User: The target is a nuclear transport factor 2 family protein from Streptomyces.

Target sequence: MQDIEEIRQLRARYTRYSDTHDWDNWRQLFVDDFVLEVEGQPRVSRDLPDRGRAQGIDAIVKASAELLDGVPTAHHVLLPEITITGPDTANGVWAVNDEIWFPTCHFKGWGHYHEKYLRTDDGWRIASTRVTRTRVEEHWL

Starting nanobody, numbered sequentially along the chain: QVQLVETGGGLVQPGGSLRLSCTASGFTISGKAMTWYRQAPGKQRELVAVIIESLGIINYTDSVRGRFTISRDNTKNMVYLQMNSLKPEDTAVYYCNVFGSSSWGQGTQVTVSS

This is the structural model for those sequences.
């Protein structure tokens, strides 16, 4: 019960730090070798791929800061299905609606985060996130 | 004061070339995605080029691909747009900006006319 609440708060901080562009605190939520996979990813140009994969929290933070500083975003993440799978491991599935207002494209996405969590000496951390989509809307400007 | 100042515009014949420069002051461009936009009379401002340093991505709108080249010099805090094979359709005020910013400089006028 305490572990599930800690994971809920970990994910809540992720959302708040990303939408407020607090990259220093955002990076602390992850393991160093964090893996991110995104279907229907927000993109700055329609010529870019609509899915991607990245590994390593330092590289992911650098790219996120470069693309999103000055860009309004809103992530609504809720209704978790969290499973403790061992003393130091857990999975979570979350519903997500995200909006990103690039100067080139206003993006709206609906889908799910599929996450793996690891308990470290400093608490729970996000080890991987895979984003799946049920709908994406792109308004190119 | 945070500022982006565009220079290098002018009047040029079709088929000609210009090099635009953008000088940033009050902040460093290092680690920031940098853009060129243009606005023709009576039209909306449109993205021309973007350079995203962390991803190694340079991308252009289709109408300028192969003719324009965006580049940057972080040590001089400058961004450039090399414009070759200019067409009358390229006539516009050109603006440099940080990707995501809603704060615009004066721009530099490019006029392509015979």
């Amino acid at each position: 019960m305490q572990d599930i609440e800690e994971i809920r708060q970990l994910r809540a901080r992720y959302t708040r730090y990303s939408d407020t562009h607090d990259w220093d605190n955002w990076r602390q939520l992850f393991v160093d070798d964090f893996v991110l996979e995104v279907e229907g990813q927000p993109r700055v140009s329609r010529d870019l791929p609509d899915r991607g994969r990245a590994q390593g929290i330092d590289a992911i933070v650098k790219a996120s800061a470069e693309l999103l500083d000055g860009v309004p975003t809103a992530h609504h993440v809720l209704l978790p299905e969290i499973t403790i799978t061992g003393p130091d491991t857990a999975n979570g599935v979350w519903a997500v609606n995200d909006e990103i207002w690039f100067p080139t494209c206003h993006f709206k996405g609906w889908g799910h985060y599929h996450e793996k969590y690891l308990r470290t000496d400093d608490g729970w951390r996000i080890a991987s996130t895979r984003v799946t989509r049920t709908r994406v809307e792109e308004h190119w400007l | 004061q945070v500022q982006l100042v565009e220079t290098g515009g002018g009047l040029v014949q079709p088929g000609g070339s210009l090099r635009l420069s953008c000088t940033a002051s009050g902040f460093t461009i290092s680690g920031k995605a940098m853009t060129w936009y243009r606005q023709a009379p009576g039209k909306q401002r449109e993205l021309v080029a973007v350079i995203i340093e962390s991803l190694g991505i340079i991308n252009y709108t289709d109408s300028v691909r192969g003719r324009f080249t965006i580049s940057r010099d972080n040590t001089k805090n400058m961004v450039y747009l090399q414009m070759n094979s200019l067409k009358p359709e390229d006539t516009a005020v050109y603006y440099c900006n940080v990707f995501g910013s809603s704060s615009w400089g004066q721009g530099t006028q490019v006029t392509v006319s015979s």

Model: All structures and outcomes here are computed predictions, not experimental measurements.

User: What does S54P in the binder's CDR2 do?

Model: S54P comes out far behind the starting design in the prediction. Ser54 rests against the target's helix at Lys62 and Ala63 and makes backbone and side-chain hydrogen bonds to Glu66. The candidate cannot be placed reliably on the target, plausibly because proline lacks both the hydroxyl and the backbone NH and also constrains the loop. Serine stays.

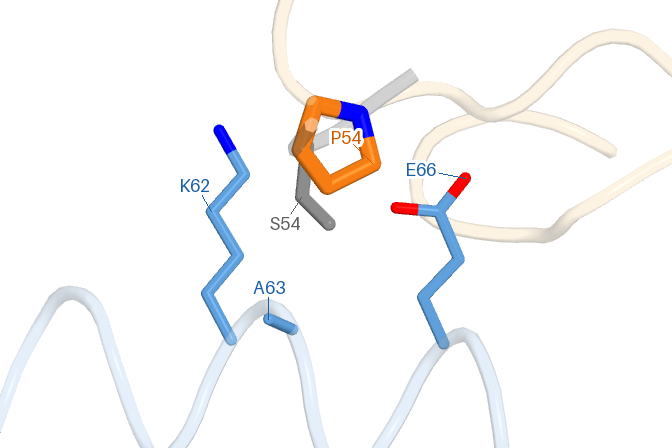
S54P is overlaid on the earlier pose near Lys62, Ala63 and Glu66, with the old side chain gray, the new one orange and target residues blue. These views use one predicted model apiece and draw its polar contacts as dashes; the text follows the consensus of the predictions, so the two can differ.

User: What about I58R and N59A together, also in CDR2?

Model: The pair is predicted to boost binding, and this candidate becomes the working design. Position 58 has no stable target contact with either residue. Asn59 hydrogen-bonds to target Ser45, whereas Ala59 sits against target Leu48. In the binder's framework, Tyr60 gains a backbone hydrogen bond to target Asp47, and Arg65 settles against that same residue. Binder Ile52 and Leu55 lose touch with target Glu66 and Leu67, respectively, and binder Glu53 no longer brings its negative charge close to Glu66. This candidate alone cannot show which substitution deserves the credit.

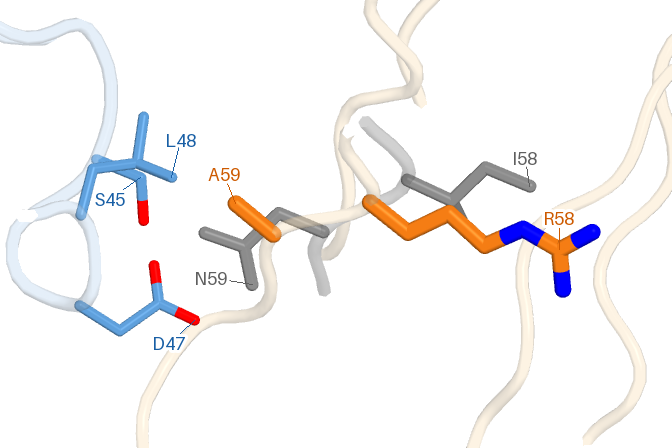
N59A and I58R are shown with target Ser45, Asp47 and Leu48.

User: How does G100S in CDR3 fare?

Model: G100S comes out ahead in the prediction and is carried forward. Gly100 only grazes the target's loops around Asp69 and Pro103. Serine hydrogen-bonds to the backbone of Asp69 and lies against Gly70, so a small polar side chain seems to turn a loose approach into a defined contact.

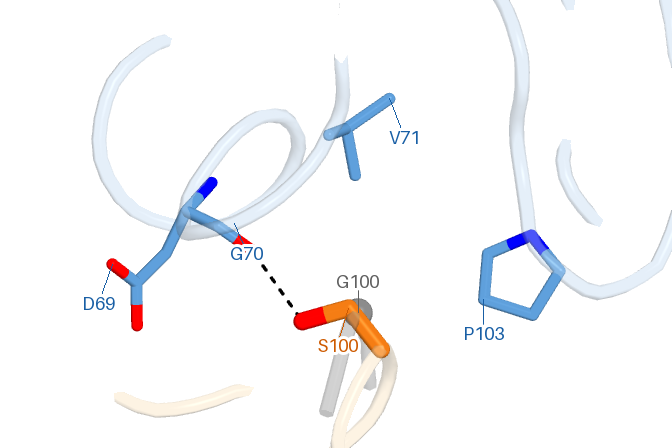
G100S appears beside target Asp69, Gly70, Val71 and Pro103.

User: And A59R?

Model: A59R is predicted to diminish binding sharply, so alanine stays. Ala59 fits against target Leu48, but with arginine no dependable arrangement of the complex emerges. A long, charged side chain probably suits this close hydrophobic contact poorly, even with the target's acidic Asp47 nearby.

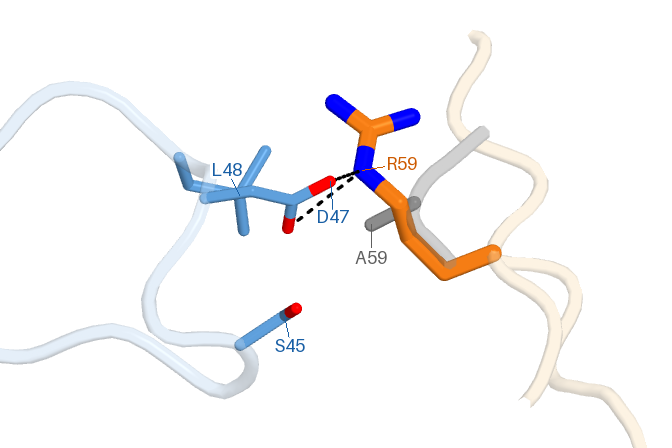
A59R is drawn with target Ser45, Asp47 and Leu48.

User: What happens with F99R and S100K in CDR3?

Model: Together they fall far behind the working design in the prediction, and neither is kept. Phe99 covers target Val44, Phe102, Pro103 and Thr104, while Ser100 bonds to the backbone of target Asp69. The candidate's placement is too uncertain to assign new contacts. Long, positive side chains may be a poor replacement for an aromatic ring and a compact hydroxyl, but their separate effects are unresolved.

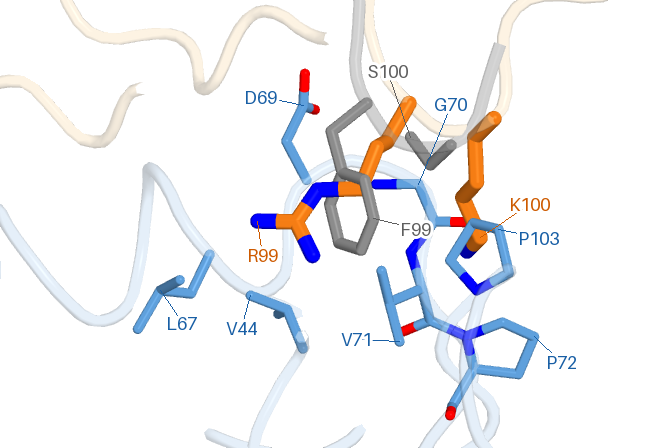
F99R and S100K are overlaid on the earlier pose, among target residues including Val44, Asp69, Gly70 and Pro103.

User: How does A59L compare?

Model: A59L comes out about level in the prediction, and the working design keeps alanine. Leucine retains the contact with target Leu48 and reaches Ser45. However, binder Tyr60 loses its hydrogen bond to target Asp47, binder Asp62 comes near that like charge, and binder Leu47 and Leu55 part from target Thr104 and Ala63, respectively. A larger nonpolar residue seems tolerated, with gains and losses roughly cancelling.

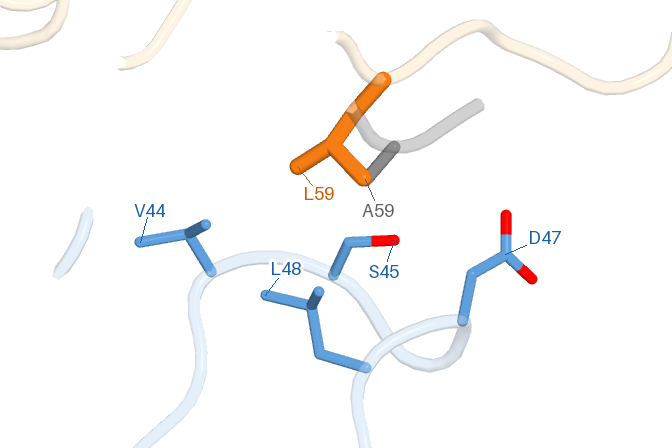
A59L is shown alongside target Val44, Ser45, Asp47 and Leu48.

User: What does A33L in CDR1 do?

Model: The prediction puts A33L ahead, and it joins the working design. Ala33 touches target Glu66 and has a backbone hydrogen bond to it, while leucine lies against target Leu67 instead. The likely benefit is a hydrophobic contact with the helix that alanine is too short to make.

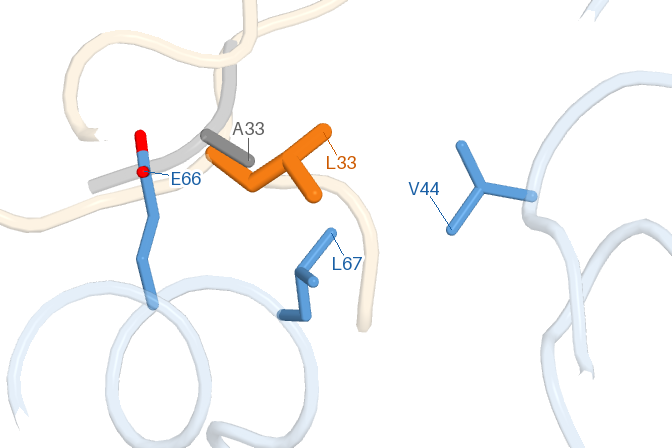
A33L appears with target Val44, Glu66 and Leu67.

User: What about F99I?

Model: F99I is predicted to diminish binding and is dropped. Of the target patch under Phe99, which includes Val44 and Phe102 through Thr104, isoleucine holds only Pro103. New contacts from binder Ile52 to target Leu48 and from binder Ala59 to target Asp47 do not make up the difference. Hydrophobic character alone appears insufficient without the ring's breadth.

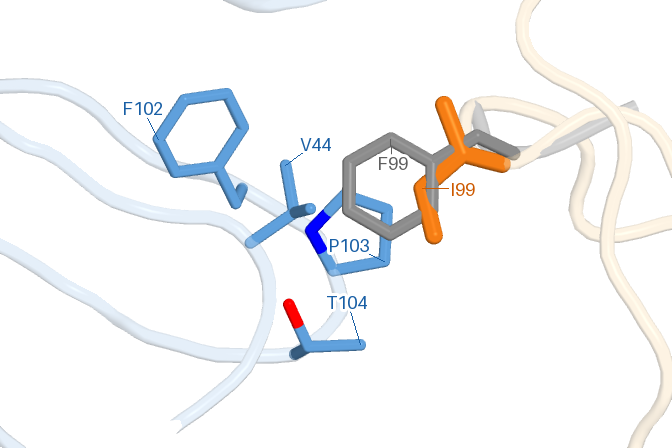
F99I is drawn against target Val44, Phe102, Pro103 and Thr104.

User: How does S54Y turn out?

Model: S54Y lands far behind in the prediction, so Ser54 remains. Tyrosine still meets target Lys62, Ala63 and Glu66 and preserves the backbone hydrogen bond, but the side-chain bond to Glu66 disappears. Together with the proline result, this suggests that the site favors a small residue with its hydroxyl close to the backbone.

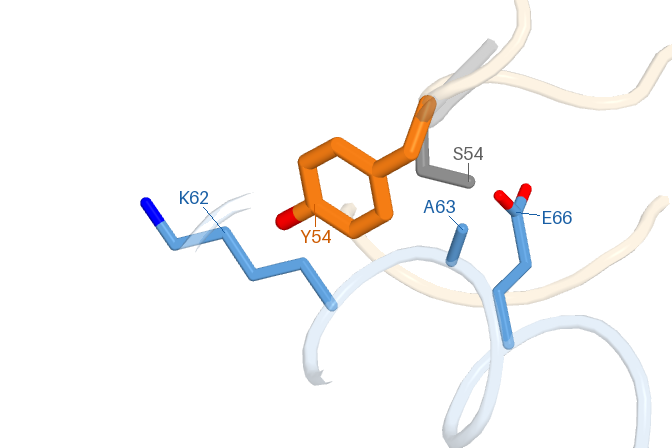
S54Y is shown next to target Lys62, Ala63 and Glu66.

User: And G31K in CDR1?

Model: Predicted binding is essentially unchanged by G31K, which is not adopted. Glycine and lysine alike only brush target Glu66, and the added positive charge forms no salt bridge.

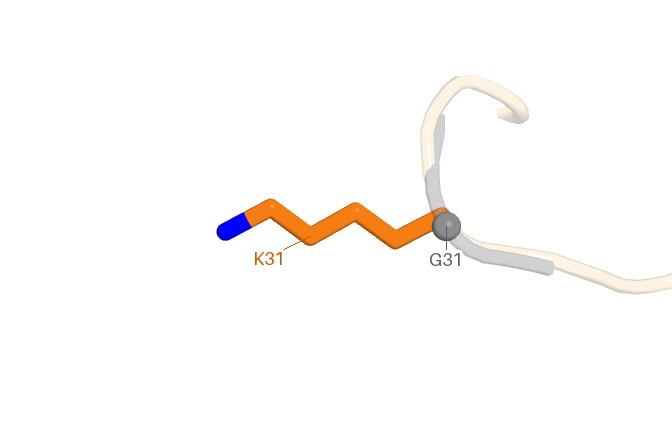
G31K is shown with no target residue close enough to draw.

User: What does G31R give?

Model: G31R also ties with the working design in the prediction, so glycine stays. Despite its reach, arginine has the same marginal contact with target Glu66.

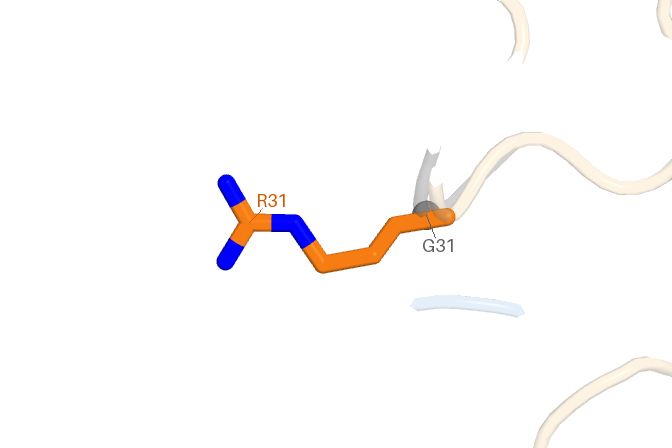
G31R appears without any target residue in drawing range.

User: What happens with I57M in CDR2?

Model: I57M is predicted to boost binding and enters the working design. Ile57 only skims target Leu48, whereas methionine lies against both Leu48 and Pro49. Binder Ile52 also gains contact with Leu48, and binder Ala59 with target Asp47. The longer, unbranched side chain probably follows this nonpolar stretch of loop more closely.

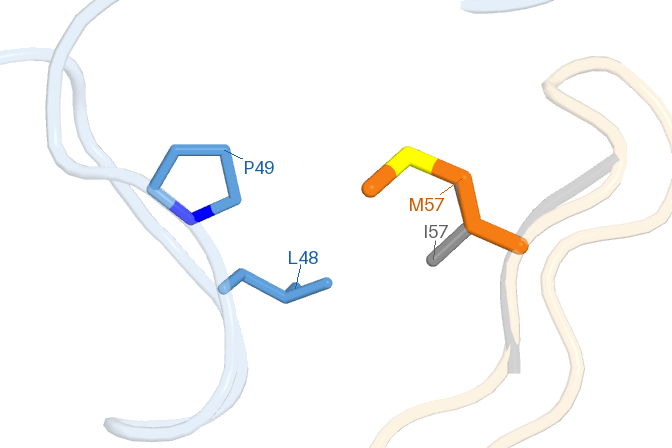
I57M is drawn with target Leu48 and Pro49.

User: How about G31A?

Model: G31A makes no appreciable difference to the prediction and is left out. Like glycine, alanine hardly reaches target Glu66, which fits a position at the fringe of the interface.

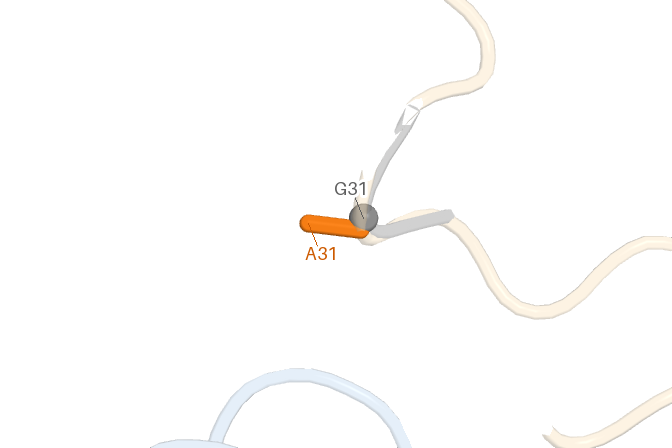
G31A is pictured with no target residue near enough to include.

User: What does A59N, restoring the starting residue, do?

Model: A59N comes out far behind in the prediction, and Ala59 is retained. Asparagine recovers its hydrogen bond to target Ser45 and still touches Leu48. But binder Tyr60 loses its backbone bond to target Asp47, binder Ile52 and Met57 lose target Leu48 and Pro49, respectively, and binder Asp62 nears the like-charged Asp47. Since Arg58 is unchanged, position 59 matters in its own right here. Alanine may let its neighbors settle against the loop, though leucine gives up the Tyr60 bond with no net cost, so asparagine's polarity may also count against it.

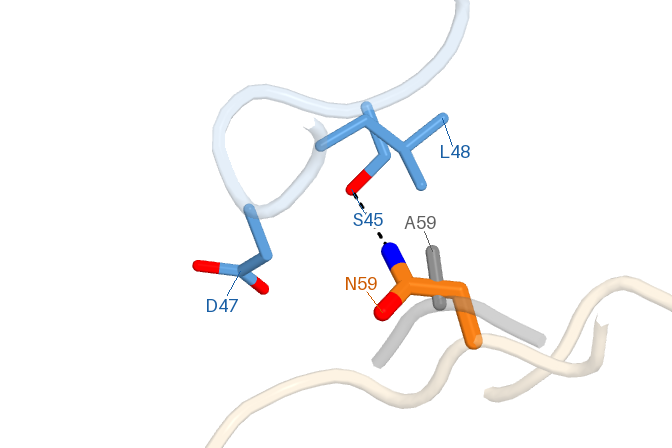
A59N appears beside target Ser45, Asp47 and Leu48.

User: And F99V?

Model: F99V is predicted to diminish binding, so phenylalanine stays. Valine keeps target Val44 but loses Phe102, Pro103 and Thr104. Elsewhere, binder Leu33 picks up Val44, and binder Asp62 approaches the negative charge of target Asp47. As with isoleucine, the branched side chain seems too small to span the patch.

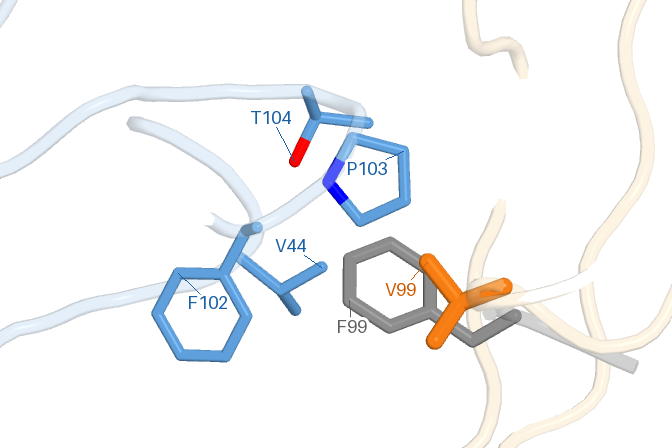
F99V is shown with target Val44, Phe102, Pro103 and Thr104.

User: Which design is best overall, and what does this target want from a binder?

Model: The best design carries A33L, I57M, I58R, N59A and G100S. It comes out far ahead of the start in the prediction, with a confidently modelled interface.

Its sequence: QVQLVETGGGLVQPGGSLRLSCTASGFTISGKLMTWYRQAPGKQRELVAVIIESLGMRAYTDSVRGRFTISRDNTKNMVYLQMNSLKPEDTAVYYCNVFSSSSWGQGTQVTVSS

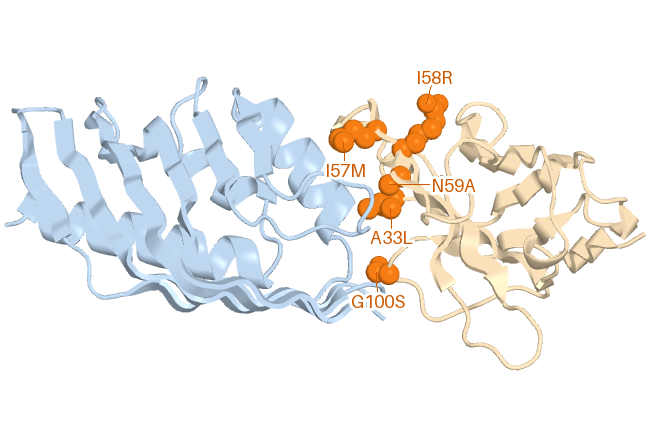
The whole complex shows the target in pale blue and the binder in pale orange, with side chains that differ from the start as orange spheres.

Against the target's helix, the predictions favor binder Ser54 for its hydrogen bonds to Glu66, and a nonpolar residue long enough to reach Leu67, as binder Leu33 does. In CDR3 they favor the broad aromatic Phe99 across target Val44 and Phe102 through Thr104, followed by the small, polar Ser100 bonding to the backbone of target Asp69.

Along the target loop from Asp47 to Pro49, they favor a flexible, hydrophobic Met57 and a nonpolar residue at binder position 59, where alanine is enough. The binder's framework holds Asp47 through a backbone hydrogen bond from Tyr60 and a salt bridge from Arg65. Binder position 31 is indifferent to the substitutions tried, and Arg58 has no demonstrated role of its own.

The predictions argue against proline or tyrosine at binder position 54, asparagine or arginine at 59, smaller branched residues at 99, and paired positive charges at 99 and 100.